# A Nanobody Against Leptospiraceae LEPBI_I0950

Picture a glutamate on the side of a helix, with a leucine one turn before it and another glutamate one turn after. It belongs to our target, the putative regulatory protein LEPBI_I0950 from Leptospiraceae, and the sequence shown may be just one domain of it. Every structure and every outcome here is computed, not measured.

The target: MSSFPVLNVGFSNVVFVSKILTILLADSAGAKRLRTEAKSENRLIDATCGRKTRSVLVLESGHILLSAIRPESLSKRLETGDNHIGEGEEESED

Our starting binder, a 113-residue nanobody: EVQLVESGGGVVQPGGSLRLSCVASRIDFSKKVMAWYRQTPGNQRDWLATITSKGTTIYADSVKGRFTVSRDNAKNTVYLQMNSLRPEDTALYYCRDTISDYWGQGTLVTVSS

Numbering runs sequentially along each chain, without an antibody numbering scheme. That glutamate is the target's E37. In the starting model, the binder's CDR2 loop lies against its helix, touching L34, E37 and E41. The rest of the binder reaches target L21 and V58 on the strands, and R43 and E60 in loops.

## 1. T52R

We begin in CDR2 with T52R, which is predicted to be very harmful. The binder's threonine hydrogen-bonds to target E37, and with arginine there is no reliable pose at all. A positive charge looks attractive beside a glutamate, but this long side chain may not fit, and target R43 nearby could repel it.

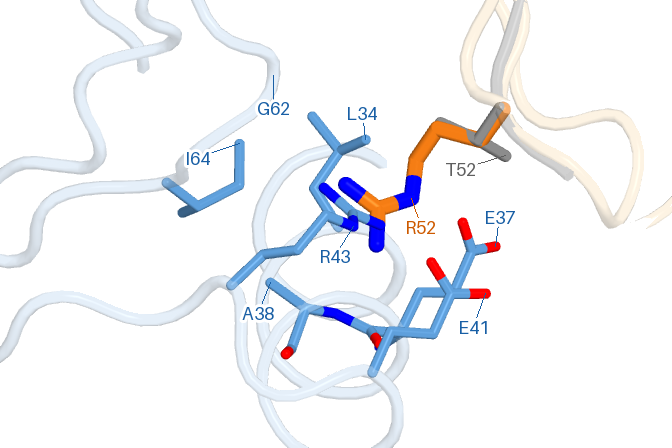
T52R laid onto the earlier pose near target L34, E37 and R43, with the old side chain gray, the new one orange and target residues blue. In every panel, a dashed line is a polar contact in that particular model; some don't hold up in repeat predictions, and the text doesn't count them.

## 2. T52K

Lysine at the same position, T52K, is also expected to hurt badly. Again we trade away the hydroxyl that bonds to target E37, and the model cannot place the binder with confidence. Lysine is slimmer than arginine, so the shared problem may be a long, charged side chain.

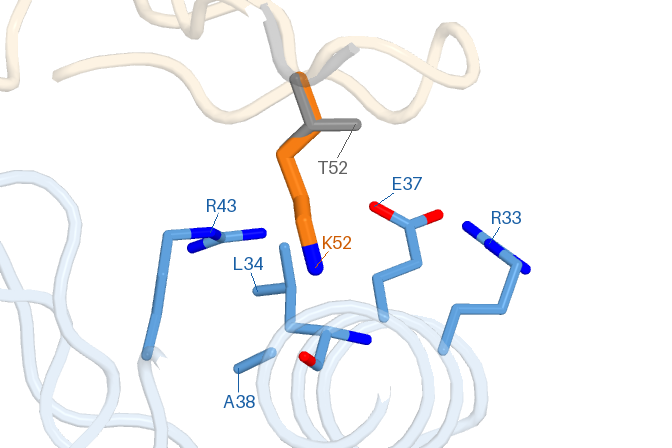
T52K laid onto the earlier pose, with target R33, L34, E37 and R43.

## 3. V33T

In CDR1, V33T is predicted to be harmless, though no gain. Valine rests against target R43, while threonine, similar in shape but polar, keeps no consistent contact. Meanwhile the binder's framework W47 picks up target T22, which may offset the loss. We keep valine.

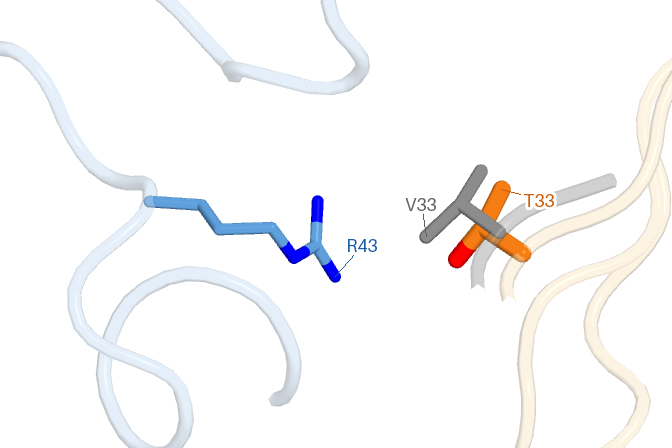
V33T beside target R43.

## 4. S53E

Back in CDR2, S53E is expected to hurt severely. Serine hydrogen-bonds to target E41, and the glutamate variant has no dependable pose. Repulsion is the likely reason, since we are bringing an acid up to a helix that already carries E37 and E41.

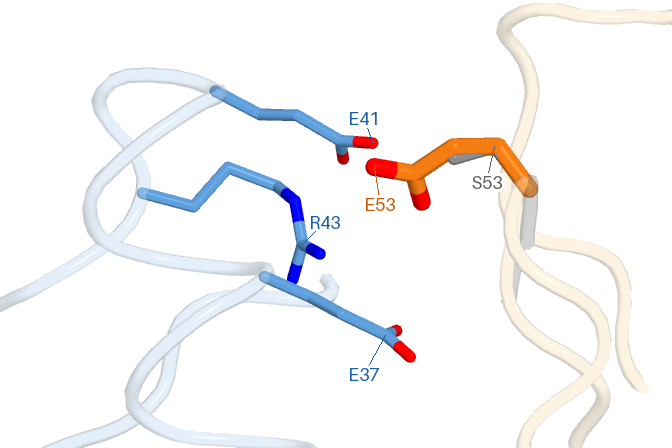
S53E laid onto the earlier pose, with target E37, E41 and R43.

## 5. I99G

Now to CDR3, where I99G is predicted to be helpful. Isoleucine lies against target R43, whereas glycine only grazes S61. Around it, binder T98 gains a hydrogen bond to the backbone of target S61 and W47 reaches T22, although binder R96 loses its bond to the backbone of E60. Removing the branched side chain perhaps lets the loop settle differently. This becomes the best design so far.

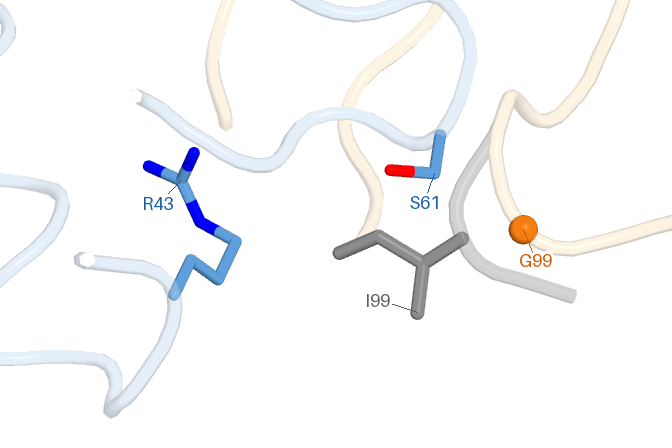
I99G with target R43 and S61.

## 6. I58V

Trimming a methylene in CDR2 with I58V is expected to help. Isoleucine contacts the target's L34 and V58, while the new valine just brushes the target's T22 and V58. Lighter contact does not itself explain a gain, though a smaller side chain might ease the fit of its neighbors. We carry I58V forward alongside I99G.

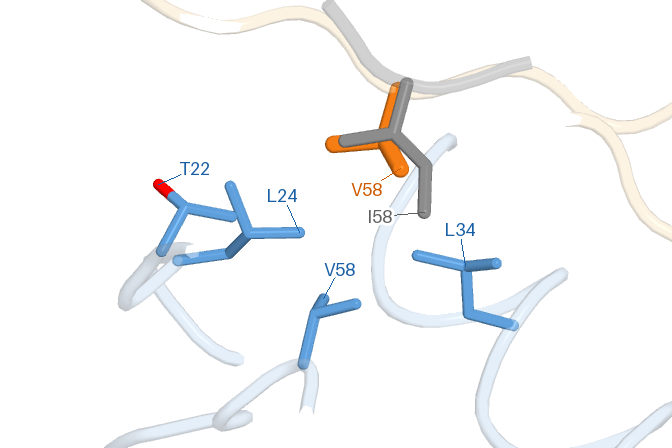
Binder I58V with the target's T22, L24, L34 and V58.

## 7. T56P

For T56P, also in CDR2, the prediction is very harmful. Threonine does double duty, leaning on target L34 and hydrogen-bonding to E37. With proline, the binder's placement becomes uncertain. Proline has neither a hydroxyl nor a backbone NH to donate, and its ring may also distort the loop.

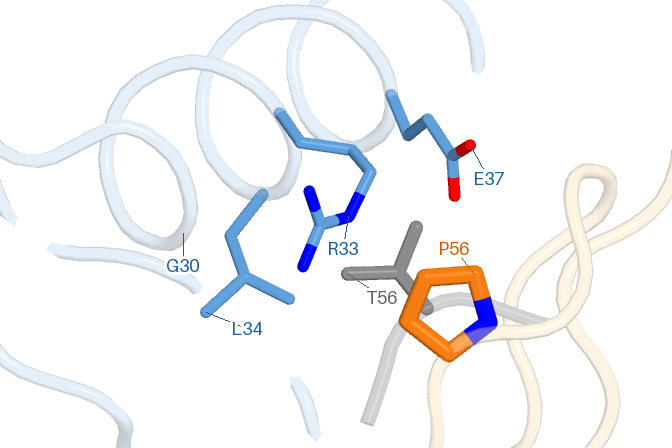
T56P with target G30, R33, L34 and E37.

## 8. S53E

On the best design so far, which now carries I99G and I58V, S53E is predicted to be harmful. This time we have a pose to inspect. In place of serine's hydrogen bond, the glutamate presses its negative charge against target E41. It does form a salt bridge with target R43, and binder K54 forms one with E41, but these apparently cannot pay for the repulsion.

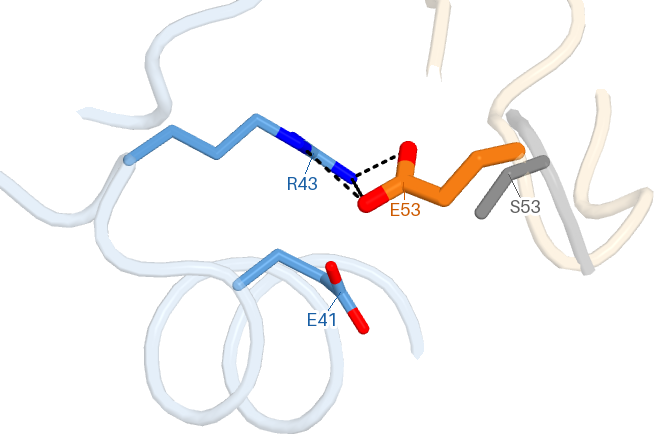
S53E with target E41 and R43.

## 9. R96A

Cutting back the CDR3 arginine, R96A, is expected to hurt. In the best design so far, R96 lies along target E60 and forms a salt bridge with it. Alanine is too short and uncharged, and makes no lasting contact. That suggests the charge pair contributes to predicted binding.

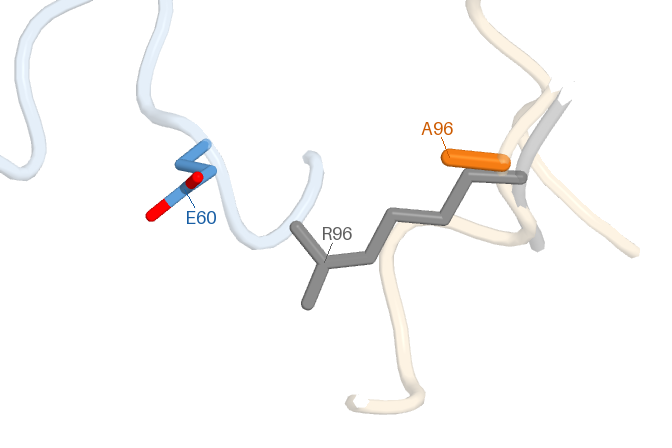
R96A beside target E60.

## 10. T52H

A ring at binder position 52, T52H, is predicted to be harmful. Histidine gives up threonine's hydrogen bond to target E37, sits against L34, E37 and I64, and bonds to R43. Binder S53 switches from target E41 to E37, and the backbone of binder K54 bonds to E37 too. So richer contacts can accompany a poorer outcome, perhaps because the rigid ring fits awkwardly.

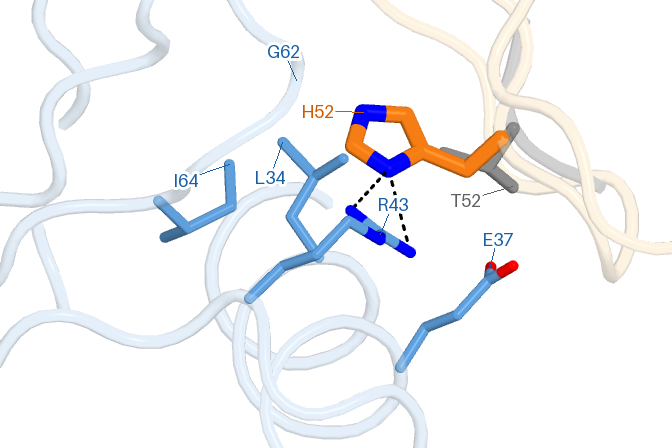
T52H with target L34, E37, R43, G62 and I64.

## 11. V33P

We return to CDR1 with V33P, and it is expected to hurt. Valine's contact with target R43 disappears, and a new backbone hydrogen bond between binder G99 and target E60 does not rescue the design. Threonine lost the same contact without penalty, so proline's constraint on the backbone is the likelier culprit.

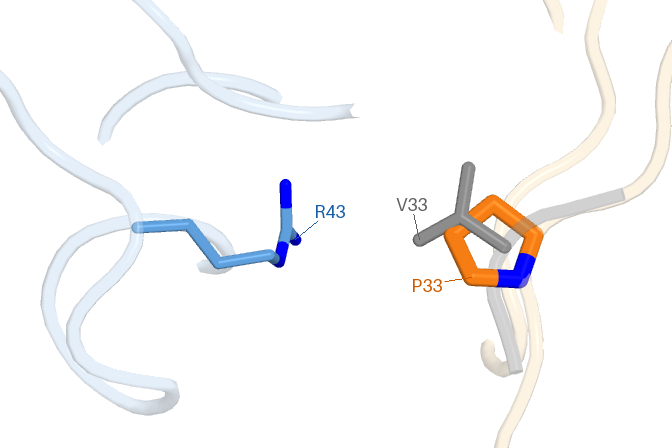
V33P beside target R43.

## 12. S53R

S53R is predicted to be harmless, leaving the design about where it was. Serine's hydrogen bond to target E41 gives way to an arginine that lies against E41 and forms a salt bridge. This position seems to accept a positive charge far more readily than a negative one, but an exposed salt bridge may be worth little more than the bond it replaces. Serine stays.

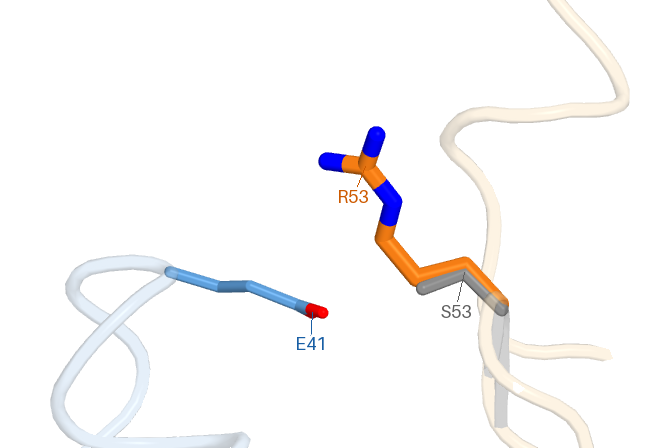
S53R beside target E41.

## 13. G99N

In CDR3, G99N is expected to make no real difference. Asparagine skims target S61, just as glycine does. So the earlier gain probably owes more to losing isoleucine than to any special flexibility of glycine. We keep G99.

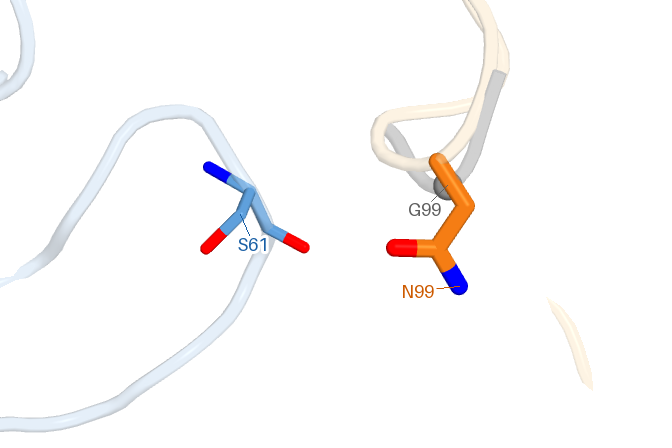
G99N beside target S61.

## 14. V58L

Enlarging the binder's valine with V58L is predicted to be strongly harmful. Where valine lightly touches the target's T22 and V58, leucine packs against the target's L34 and V58, and binder Y37 comes to rest on target E60. Isoleucine had the same partners and also did worse than valine. The contacts show no obvious fault, but this hydrophobic patch may suit a smaller side chain, with leucine's shape especially awkward.

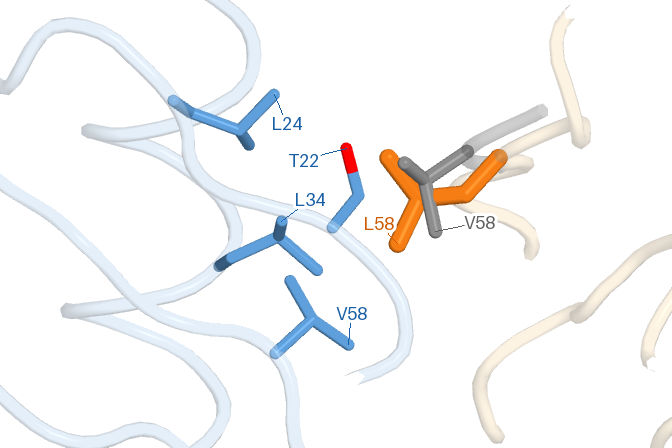
Binder V58L with the target's T22, L24, L34 and V58.

## 15. T98H

Next comes T98H in CDR3, which is expected to hurt. Threonine hydrogen-bonds to the backbone of target S61. Histidine bonds to the backbone of E60 instead and spreads across E60, S61 and G62. The wider footprint brings no benefit, possibly because the small hydroxyl matches this loop's geometry better.

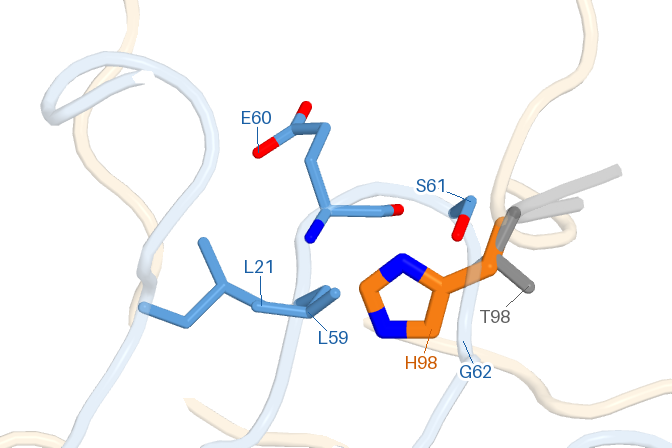
T98H with target L21, L59, E60, S61 and G62.

## 16. K54W

Tryptophan in CDR2, K54W, is predicted to be very harmful. Lysine lies against target E37, and the variant yields no trustworthy pose. We have probably lost on both charge and shape, replacing a flexible, positive side chain with a bulky ring beside an acidic helix.

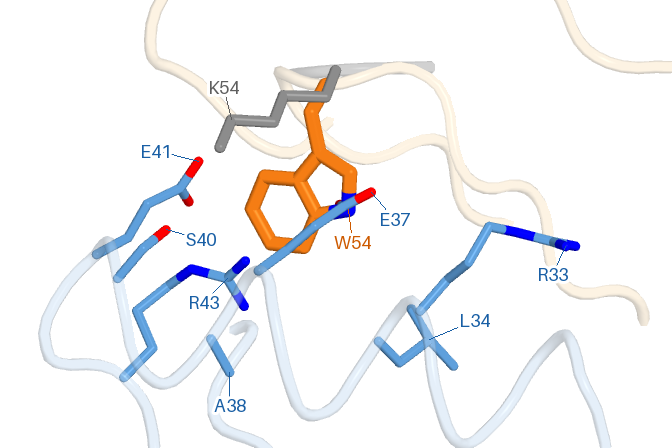
K54W laid onto the earlier pose, with target E37, S40, E41 and R43.

## 17. T52Q

At binder position 52, T52Q is expected to help. Threonine's bond to target E37 goes, and glutamine hydrogen-bonds to the backbone of L34 while nestling against L34 and E37. Binder S53 leaves target E41 and bonds to E37 through both side chain and backbone. Binder V33 gains target G62, while binder Y37 loses a hydrogen bond to E60.

Histidine produced a similar shift of S53, so that alone cannot explain the gain. Glutamine may succeed because it is uncharged, unlike arginine and lysine, and more flexible than histidine. We keep it.

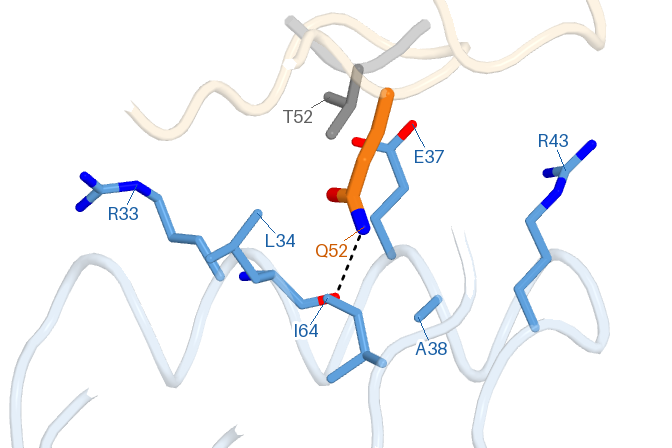
T52Q with target R33, L34, E37, A38, R43 and I64.

## What this target wants

The best design overall combines I99G, I58V and T52Q. It is predicted to be a large improvement on the start, with moderate confidence in the modelled interface.

Its sequence: EVQLVESGGGVVQPGGSLRLSCVASRIDFSKKVMAWYRQTPGNQRDWLATIQSKGTTVYADSVKGRFTVSRDNAKNTVYLQMNSLRPEDTALYYCRDTGSDYWGQGTLVTVSS

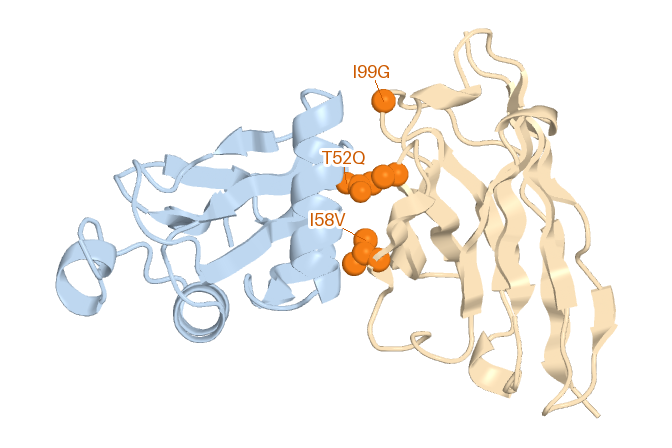
The final complex, with the target pale blue, the binder pale orange and the side chains that differ from the start as orange spheres.

The predictions favor a CDR2 that surrounds target E37 with hydrogen-bond donors. In the final model, binder S53, K54 and T56 all offer it their backbones, S53 and T56 add hydroxyls, and K54 forms a salt bridge with target E41. Position 52 does best with neutral, flexible glutamine reaching the backbone of target L34. Position 53 does equally well with serine or arginine, in the design where both were tried.

On the hydrophobic side, the predictions favor a compact valine at binder position 58, which in the final model packs against the target's L34 and V58. Binder W47 covers target L21 and T22, and binder V33 meets R43 and G62. In CDR3, they favor arginine at 96 for target E60, threonine at 98 for the backbone of S61, and glycine or asparagine at 99.

They argue against arginine, lysine or histidine at binder position 52, glutamate at 53, tryptophan at 54, leucine at 58, histidine at 98, and proline at 33 or 56. On this surface, a side chain's fit appears to matter more than how much of the target it touches.